Recognition of the RelE endonuclease by a nanobody

The target is RelE, the mRNA-degrading endonuclease of an Actinomycetes RelBE toxin-antitoxin system: MSDERLWRVELTSPAIRDLGRIPPRYASAIVEFLTAVLPIDPPRMGKPMHNELEGLQGARRGDYRVLYRIDQEQNALFVIRIDHCGRIYRTR

The starting binder is a 116-residue nanobody: EVKLVESGGGLVQPGGSLRLSCAASGSVSDIIFRGWYRQTPGKQRDLVADIFLNDRAYYGDSVKGRFTISRDNTKNTVYLQMNSLKPEDTAVYYCYGILRNVRKYWGQGTQVTVSS

In silico complex, binder last:
Amino acid sequence: MSDERLWRVELTSPAIRDLGRIPPRYASAIVEFLTAVLPIDPPRMGKPMHNELEGLQGARRGDYRVLYRIDQEQNALFVIRIDHCGRIYRTR
Amino acid sequence: EVKLVESGGGLVQPGGSLRLSCAASGSVSDIIFRGWYRQTPGKQRDLVADIFLNDRAYYGDSVKGRFTISRDNTKNTVYLQMNSLKPEDTAVYYCYGILRNVRKYWGQGTQVTVSS
């Protein structure tokens, strides 16, 4: 029986910078999600991304989306970006 | 890994002030959040304040305006300045840190007692 209690989670430098630009109240909530929720079952907590984000997963917490990559061999996930939901296409 | 050590707790009268310190050693460059939680018996730990790498801070509603979190990077130490203390602030105060690998580290706790 394998140890499936928690996945390892790592923040990349871009994701850390993203957190620094997010209002503190929301950044604190996102960190709680990363430590307590996402590691339980990363494939189920998010949805597969497509196109230029192919191979990543996206999970929503409040108005923000956490983009992460799953490494099944290491039982780990790597948070790539944290950005605001639905804002990208407003002025194109 | 990281080790966190709190100091500065004690007994103080209502309306008084205390300053808590939390010194970090080990892989301190990996810490992205530092802060304070407090716990009274039979309750869960409540967030008091935290501070991010860019010195942005967040405060729990019950302490906002009375407590100030700050950081001295040359000493790898975070401070909690507690003013206008009330009996309701009596608790064990835990220093807290999150690394970029999202591991959580806690200090051993320091007792703050506000009583006449």

The site on RelE runs from a strand, V9 to L11, through a helical stretch bearing I16 and G20, to a helix presenting P24, R25, S28, V31, E32 and T35. Numbering is sequential along each chain, and residues below are the binder's unless assigned to the target. All structures and binding outcomes are computational estimates, and none has been measured.

Each round mutates the parent, the best design so far. The first parent has no reliably predicted binding pose.

Round 1 makes F52L and L53S in CDR2 and V102L in CDR3. The variant is predicted to perform worse than the parent. Neither can be placed with confidence, so contacts offer no explanation.

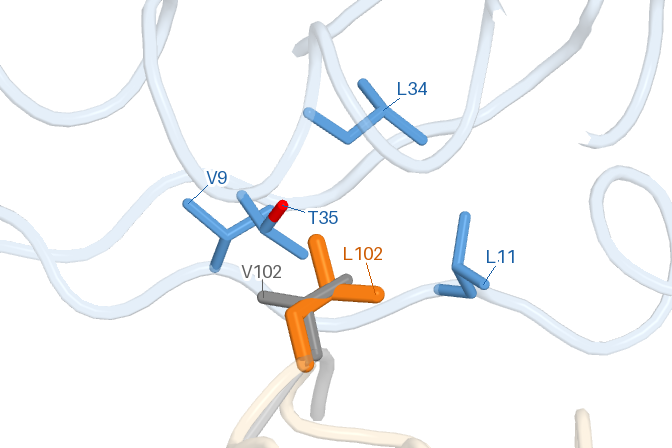
V102L beside target V9, L11, L34 and T35, with the old side chain gray, the new one orange and target residues blue. Only one of the repeated predictions is pictured each time, with dashes for its possible hydrogen bonds; the text goes by what most predictions agree on, which may be fewer bonds.

Round 2 combines L53Y and Y58N in CDR2 with V102A. The modelled hold on the target becomes far tighter, and this is the new parent. A pose emerges: Y53 rests on target I16, N58 lies against target P24 and R25 and hydrogen-bonds to target S28, and A102 fits against target V9 and T35. The credit cannot be divided among the mutations.

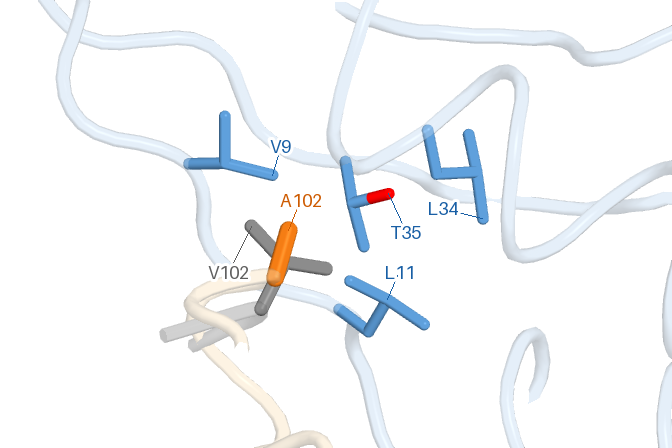
V102A beside target V9, L11, L34 and T35.

In round 3, with I98V and N101S in CDR3, the complex is expected to form far more readily, and both are carried forward. The shorter V98 keeps isoleucine's contacts with target V31 and T35. S101 grazes target V9, where asparagine grazed target V9 and E10. Elsewhere, Y37 gains a hydrogen bond to target E32, and K104 settles against target T35.

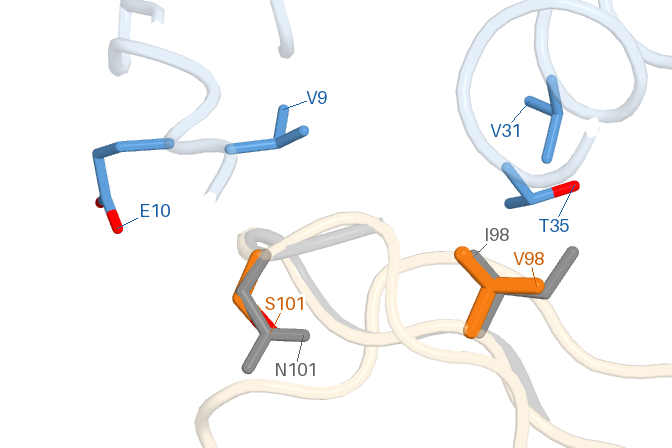
I98V and N101S with target V9, E10, V31 and T35.

Round 4 introduces V98T and S101W, which, per the model, probably lower affinity sharply. T98 keeps target V31 but loses target T35, while W101 leans on target E10 and A102 gains a backbone hydrogen bond to target V9. A hydroxyl may suit the largely nonpolar contact at 98 poorly, but tryptophan's bulk could also be responsible.

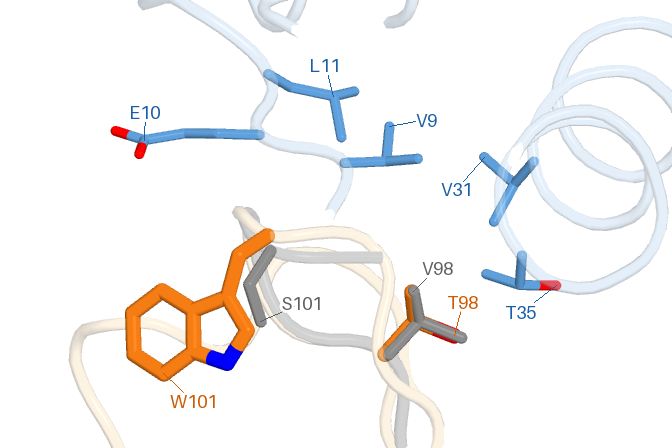
V98T and S101W with target V9, E10, L11, V31 and T35.

The A102P variant of round 5 looks, in the prediction, like a far worse binder than the parent. Proline retains alanine's contacts and adds target L11, but V98 leaves target T35 and R100 loses its salt bridge to target E10. The rigid ring plausibly reshapes CDR3 at its neighbors' expense.

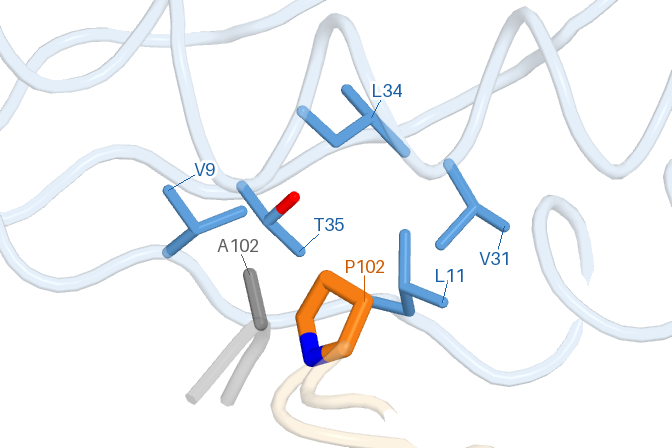
A102P among target V9, L11, V31, L34 and T35.

Round 6 joins F33Y in CDR1 with Y53F and S101K, and predicted performance falls far below the parent's. Y33 still covers target S28 and V31 and adds a hydrogen bond to that serine. F53 stays against target I16 and G20 but lacks tyrosine's hydrogen bond to the target I16 backbone. K101 only skims the strand, and the R100 salt bridge disappears. The losses may outweigh the new bond, though no mutation is isolated.

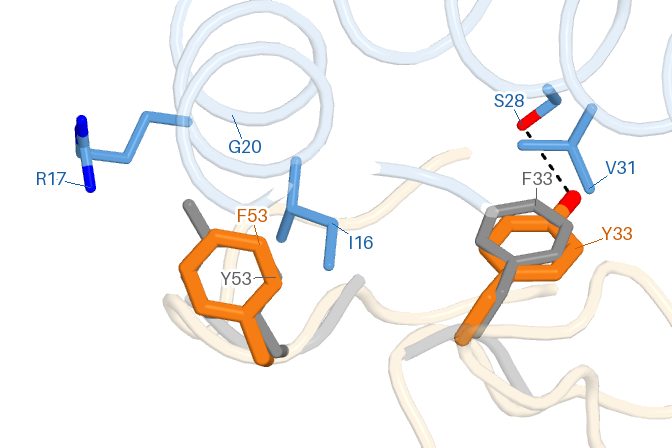
Y53F and F33Y with target I16, R17, G20, S28 and V31.

Round 7 makes the reversion S101N. The computed hold is neither appreciably tighter nor looser, and the parent keeps serine. Either residue merely brushes the target strand, so the gain in round 3 appears to come from I98V. The Y37 bond to target E32 and the K104 contact with target T35 both vanish, suggesting that neither matters much.

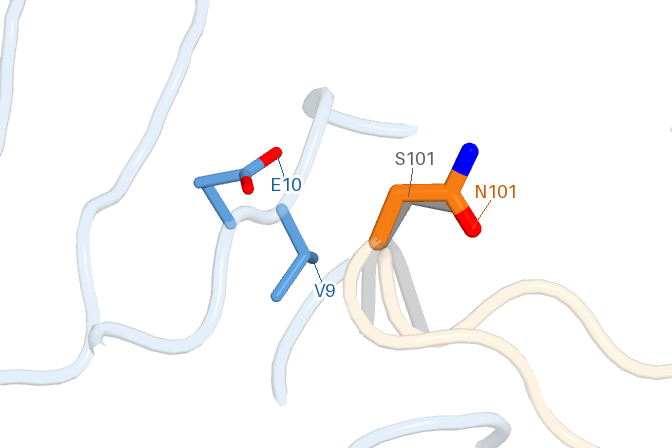
S101N beside target V9 and E10.

When the binder undergoes Y53L and, in CDR3, K104H in round 8, the complex is predicted to form far less readily. Leucine scarcely reaches target I16, giving up tyrosine's packing and hydrogen bond. Histidine still meets target T35 but lacks lysine's salt bridge to target E32, as befits a shorter, mostly neutral side chain. Either loss could matter.

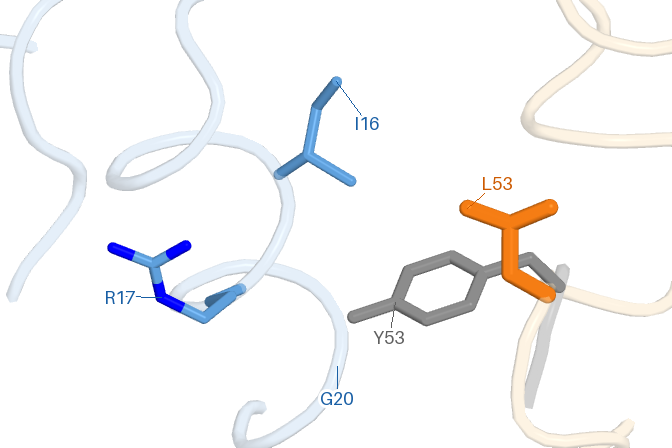
Y53L beside target I16, R17 and G20.

Round 9 brings R56S in CDR2 with R100H and A102Y, and the model indicates a probable steep drop in affinity. No dependable pose remains. In the parent, R56 hydrogen-bonds to the target backbone at G20, R21 and I22, while R100 pairs with target E10, hydrogen-bonds to target L11 and S13, and lies on target I16. Losing the arginines or crowding alanine's place could each contribute.

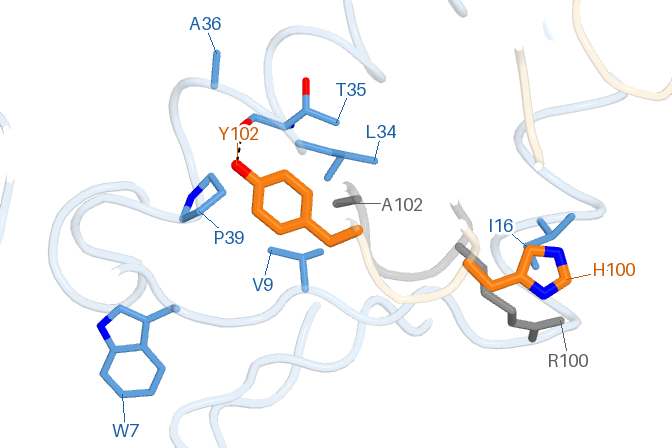
A102Y and R100H with target W7, V9, I16, L34 and T35.

The round 10 variant, Y53R with R100W, is modelled as a far worse binder. R53 makes only glancing contact with target I16. W100 preserves the backbone pairing with target L11 and touches target E10, but loses the salt bridge and the contacts with target S13 and I16. Charge and aromatic surface do not appear interchangeable between these positions.

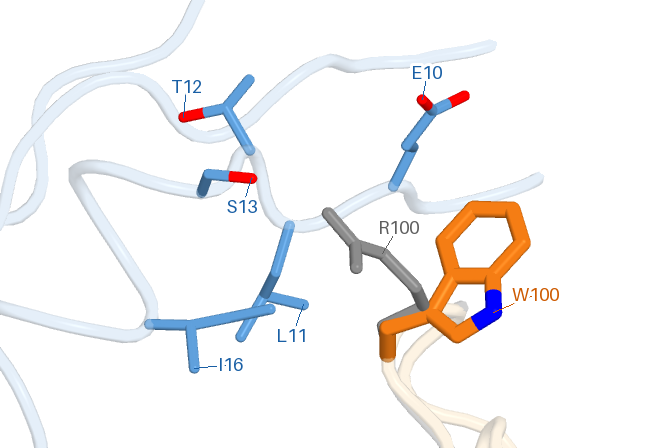
R100W with target E10, L11, T12, S13 and I16.

In round 11, R56L is predicted to perform worse than the parent. Leucine just brushes target G20 and P24, where arginine lay on that proline and bonded to the nearby backbone. This stretch seems to favor a long hydrogen-bond donor over a hydrocarbon.

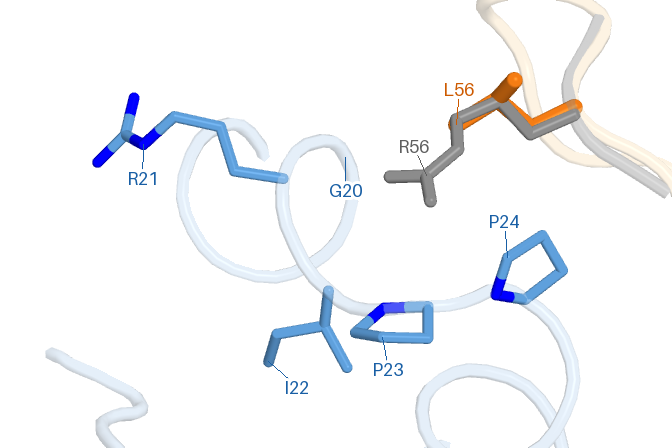
R56L beside target G20, R21, I22, P23 and P24.

The mutation in round 12 is Y53D, and its computed effect is a looser hold. Aspartate makes no lasting contact, and F52 slips from target L19. A short, charged group is presumably a poor substitute for a ring spread over target I16 and G20.

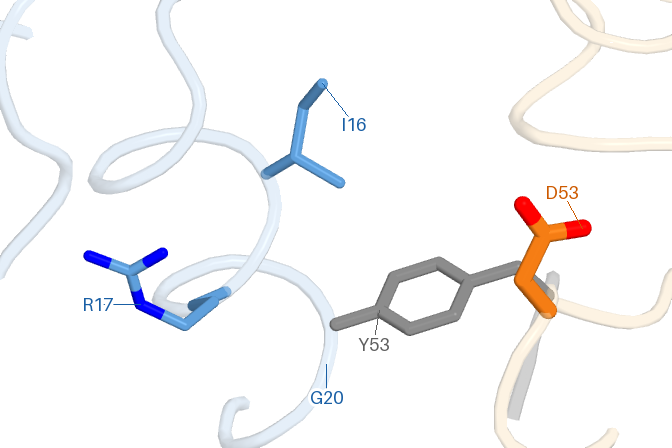
Y53D beside target I16, R17 and G20.

With N58E in round 13, the complex is expected to form far less readily. Glutamate gains a salt bridge to target R25 and a hydrogen bond to its backbone, but abandons asparagine's packing and hydrogen bond at target S28. The close fit to serine may be worth more than an ion pair that must compete with water.

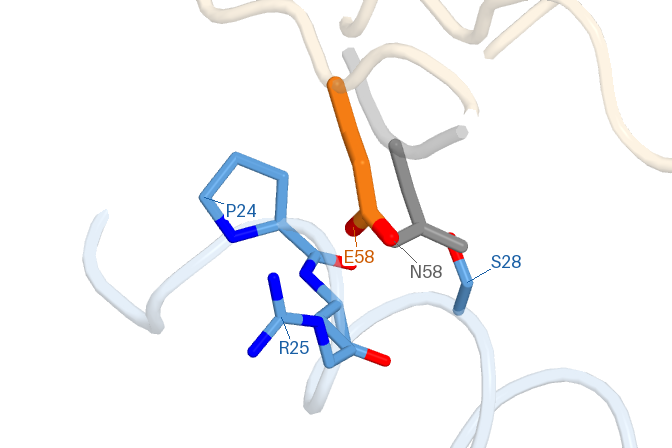
N58E beside target P24, R25 and S28.

Round 14 makes F52W, which the model suggests greatly lowers affinity. Phenylalanine sits against target L19 and G20, whereas the variant cannot be placed reliably. The larger indole may not fit so near the helix.

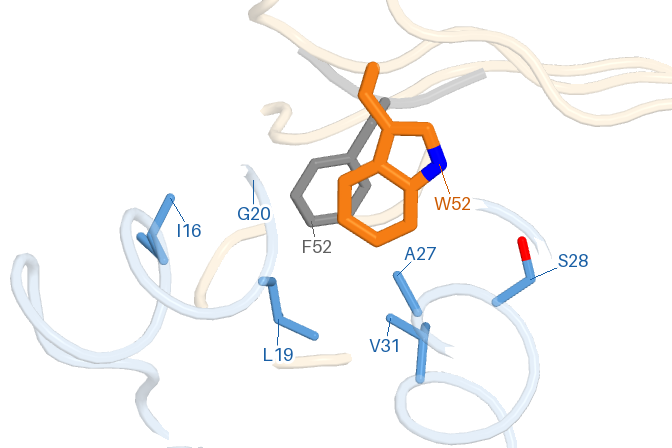
F52W among target I16, L19, G20, A27, S28 and V31.

Round 15 makes Y96I at the base of CDR3. The variant looks computationally like a better binder and becomes the parent. Tyrosine only grazed target E32, and isoleucine has no persistent contact. A102 gains target L34, while the Y37 and K104 contacts that seemed dispensable in round 7 are lost. The benefit may be indirect, since the contacts do not clearly explain it.

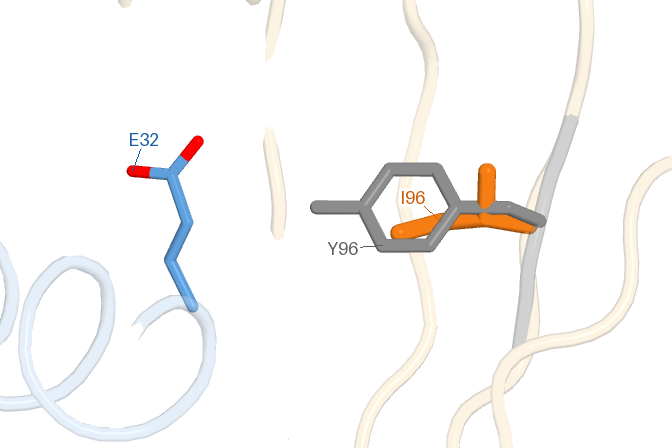
Y96I with target E32.

In round 16, F33D is predicted to perform far worse than the parent. The ring that covered target S28 and V31 is gone, and no trustworthy pose is found. Placing a carboxylate against valine is probably costly.

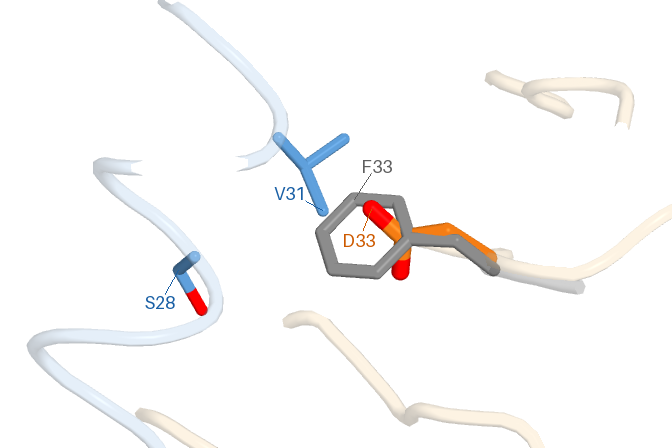
F33D, laid onto the parent's pose, with target S28 and V31.

The best design overall comes from round 15 and carries L53Y, Y58N, Y96I, I98V, N101S and V102A. It has a confidently modelled interface and is predicted to bind far better than the start.

Its sequence is: EVKLVESGGGLVQPGGSLRLSCAASGSVSDIIFRGWYRQTPGKQRDLVADIFYNDRANYGDSVKGRFTISRDNTKNTVYLQMNSLKPEDTAVYYCIGVLRSARKYWGQGTQVTVSS

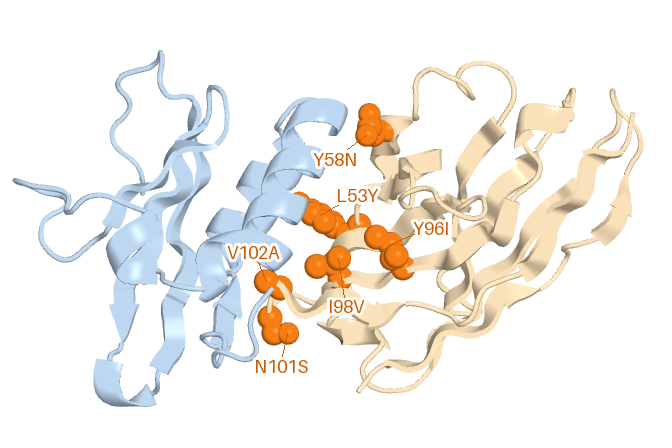
The final complex, with the target pale blue, the binder pale orange and side chains that differ from the start as orange spheres.

Against RelE, the predictions favor aromatic rings on the helices: F33 over target S28 and V31, F52 against target L19, A27 and V31, and Y53 over target I16 and G20. Polar groups surround them, with N54 and R56 bonding to the target backbone around G20, and D50 and N58 to target S28. In CDR3 they favor compact nonpolar residues, V98 on target V31 and T35 and A102 on target V9, L34 and T35, together with isoleucine at 96. R100 appears to anchor the loop to target E10 and L11, although it is never mutated alone, and position 101 accepts serine or asparagine. The changes to avoid, by these predictions, are acidic residues at 33, 53 or 58, tryptophan at 52, leucine at 56 and proline at 102.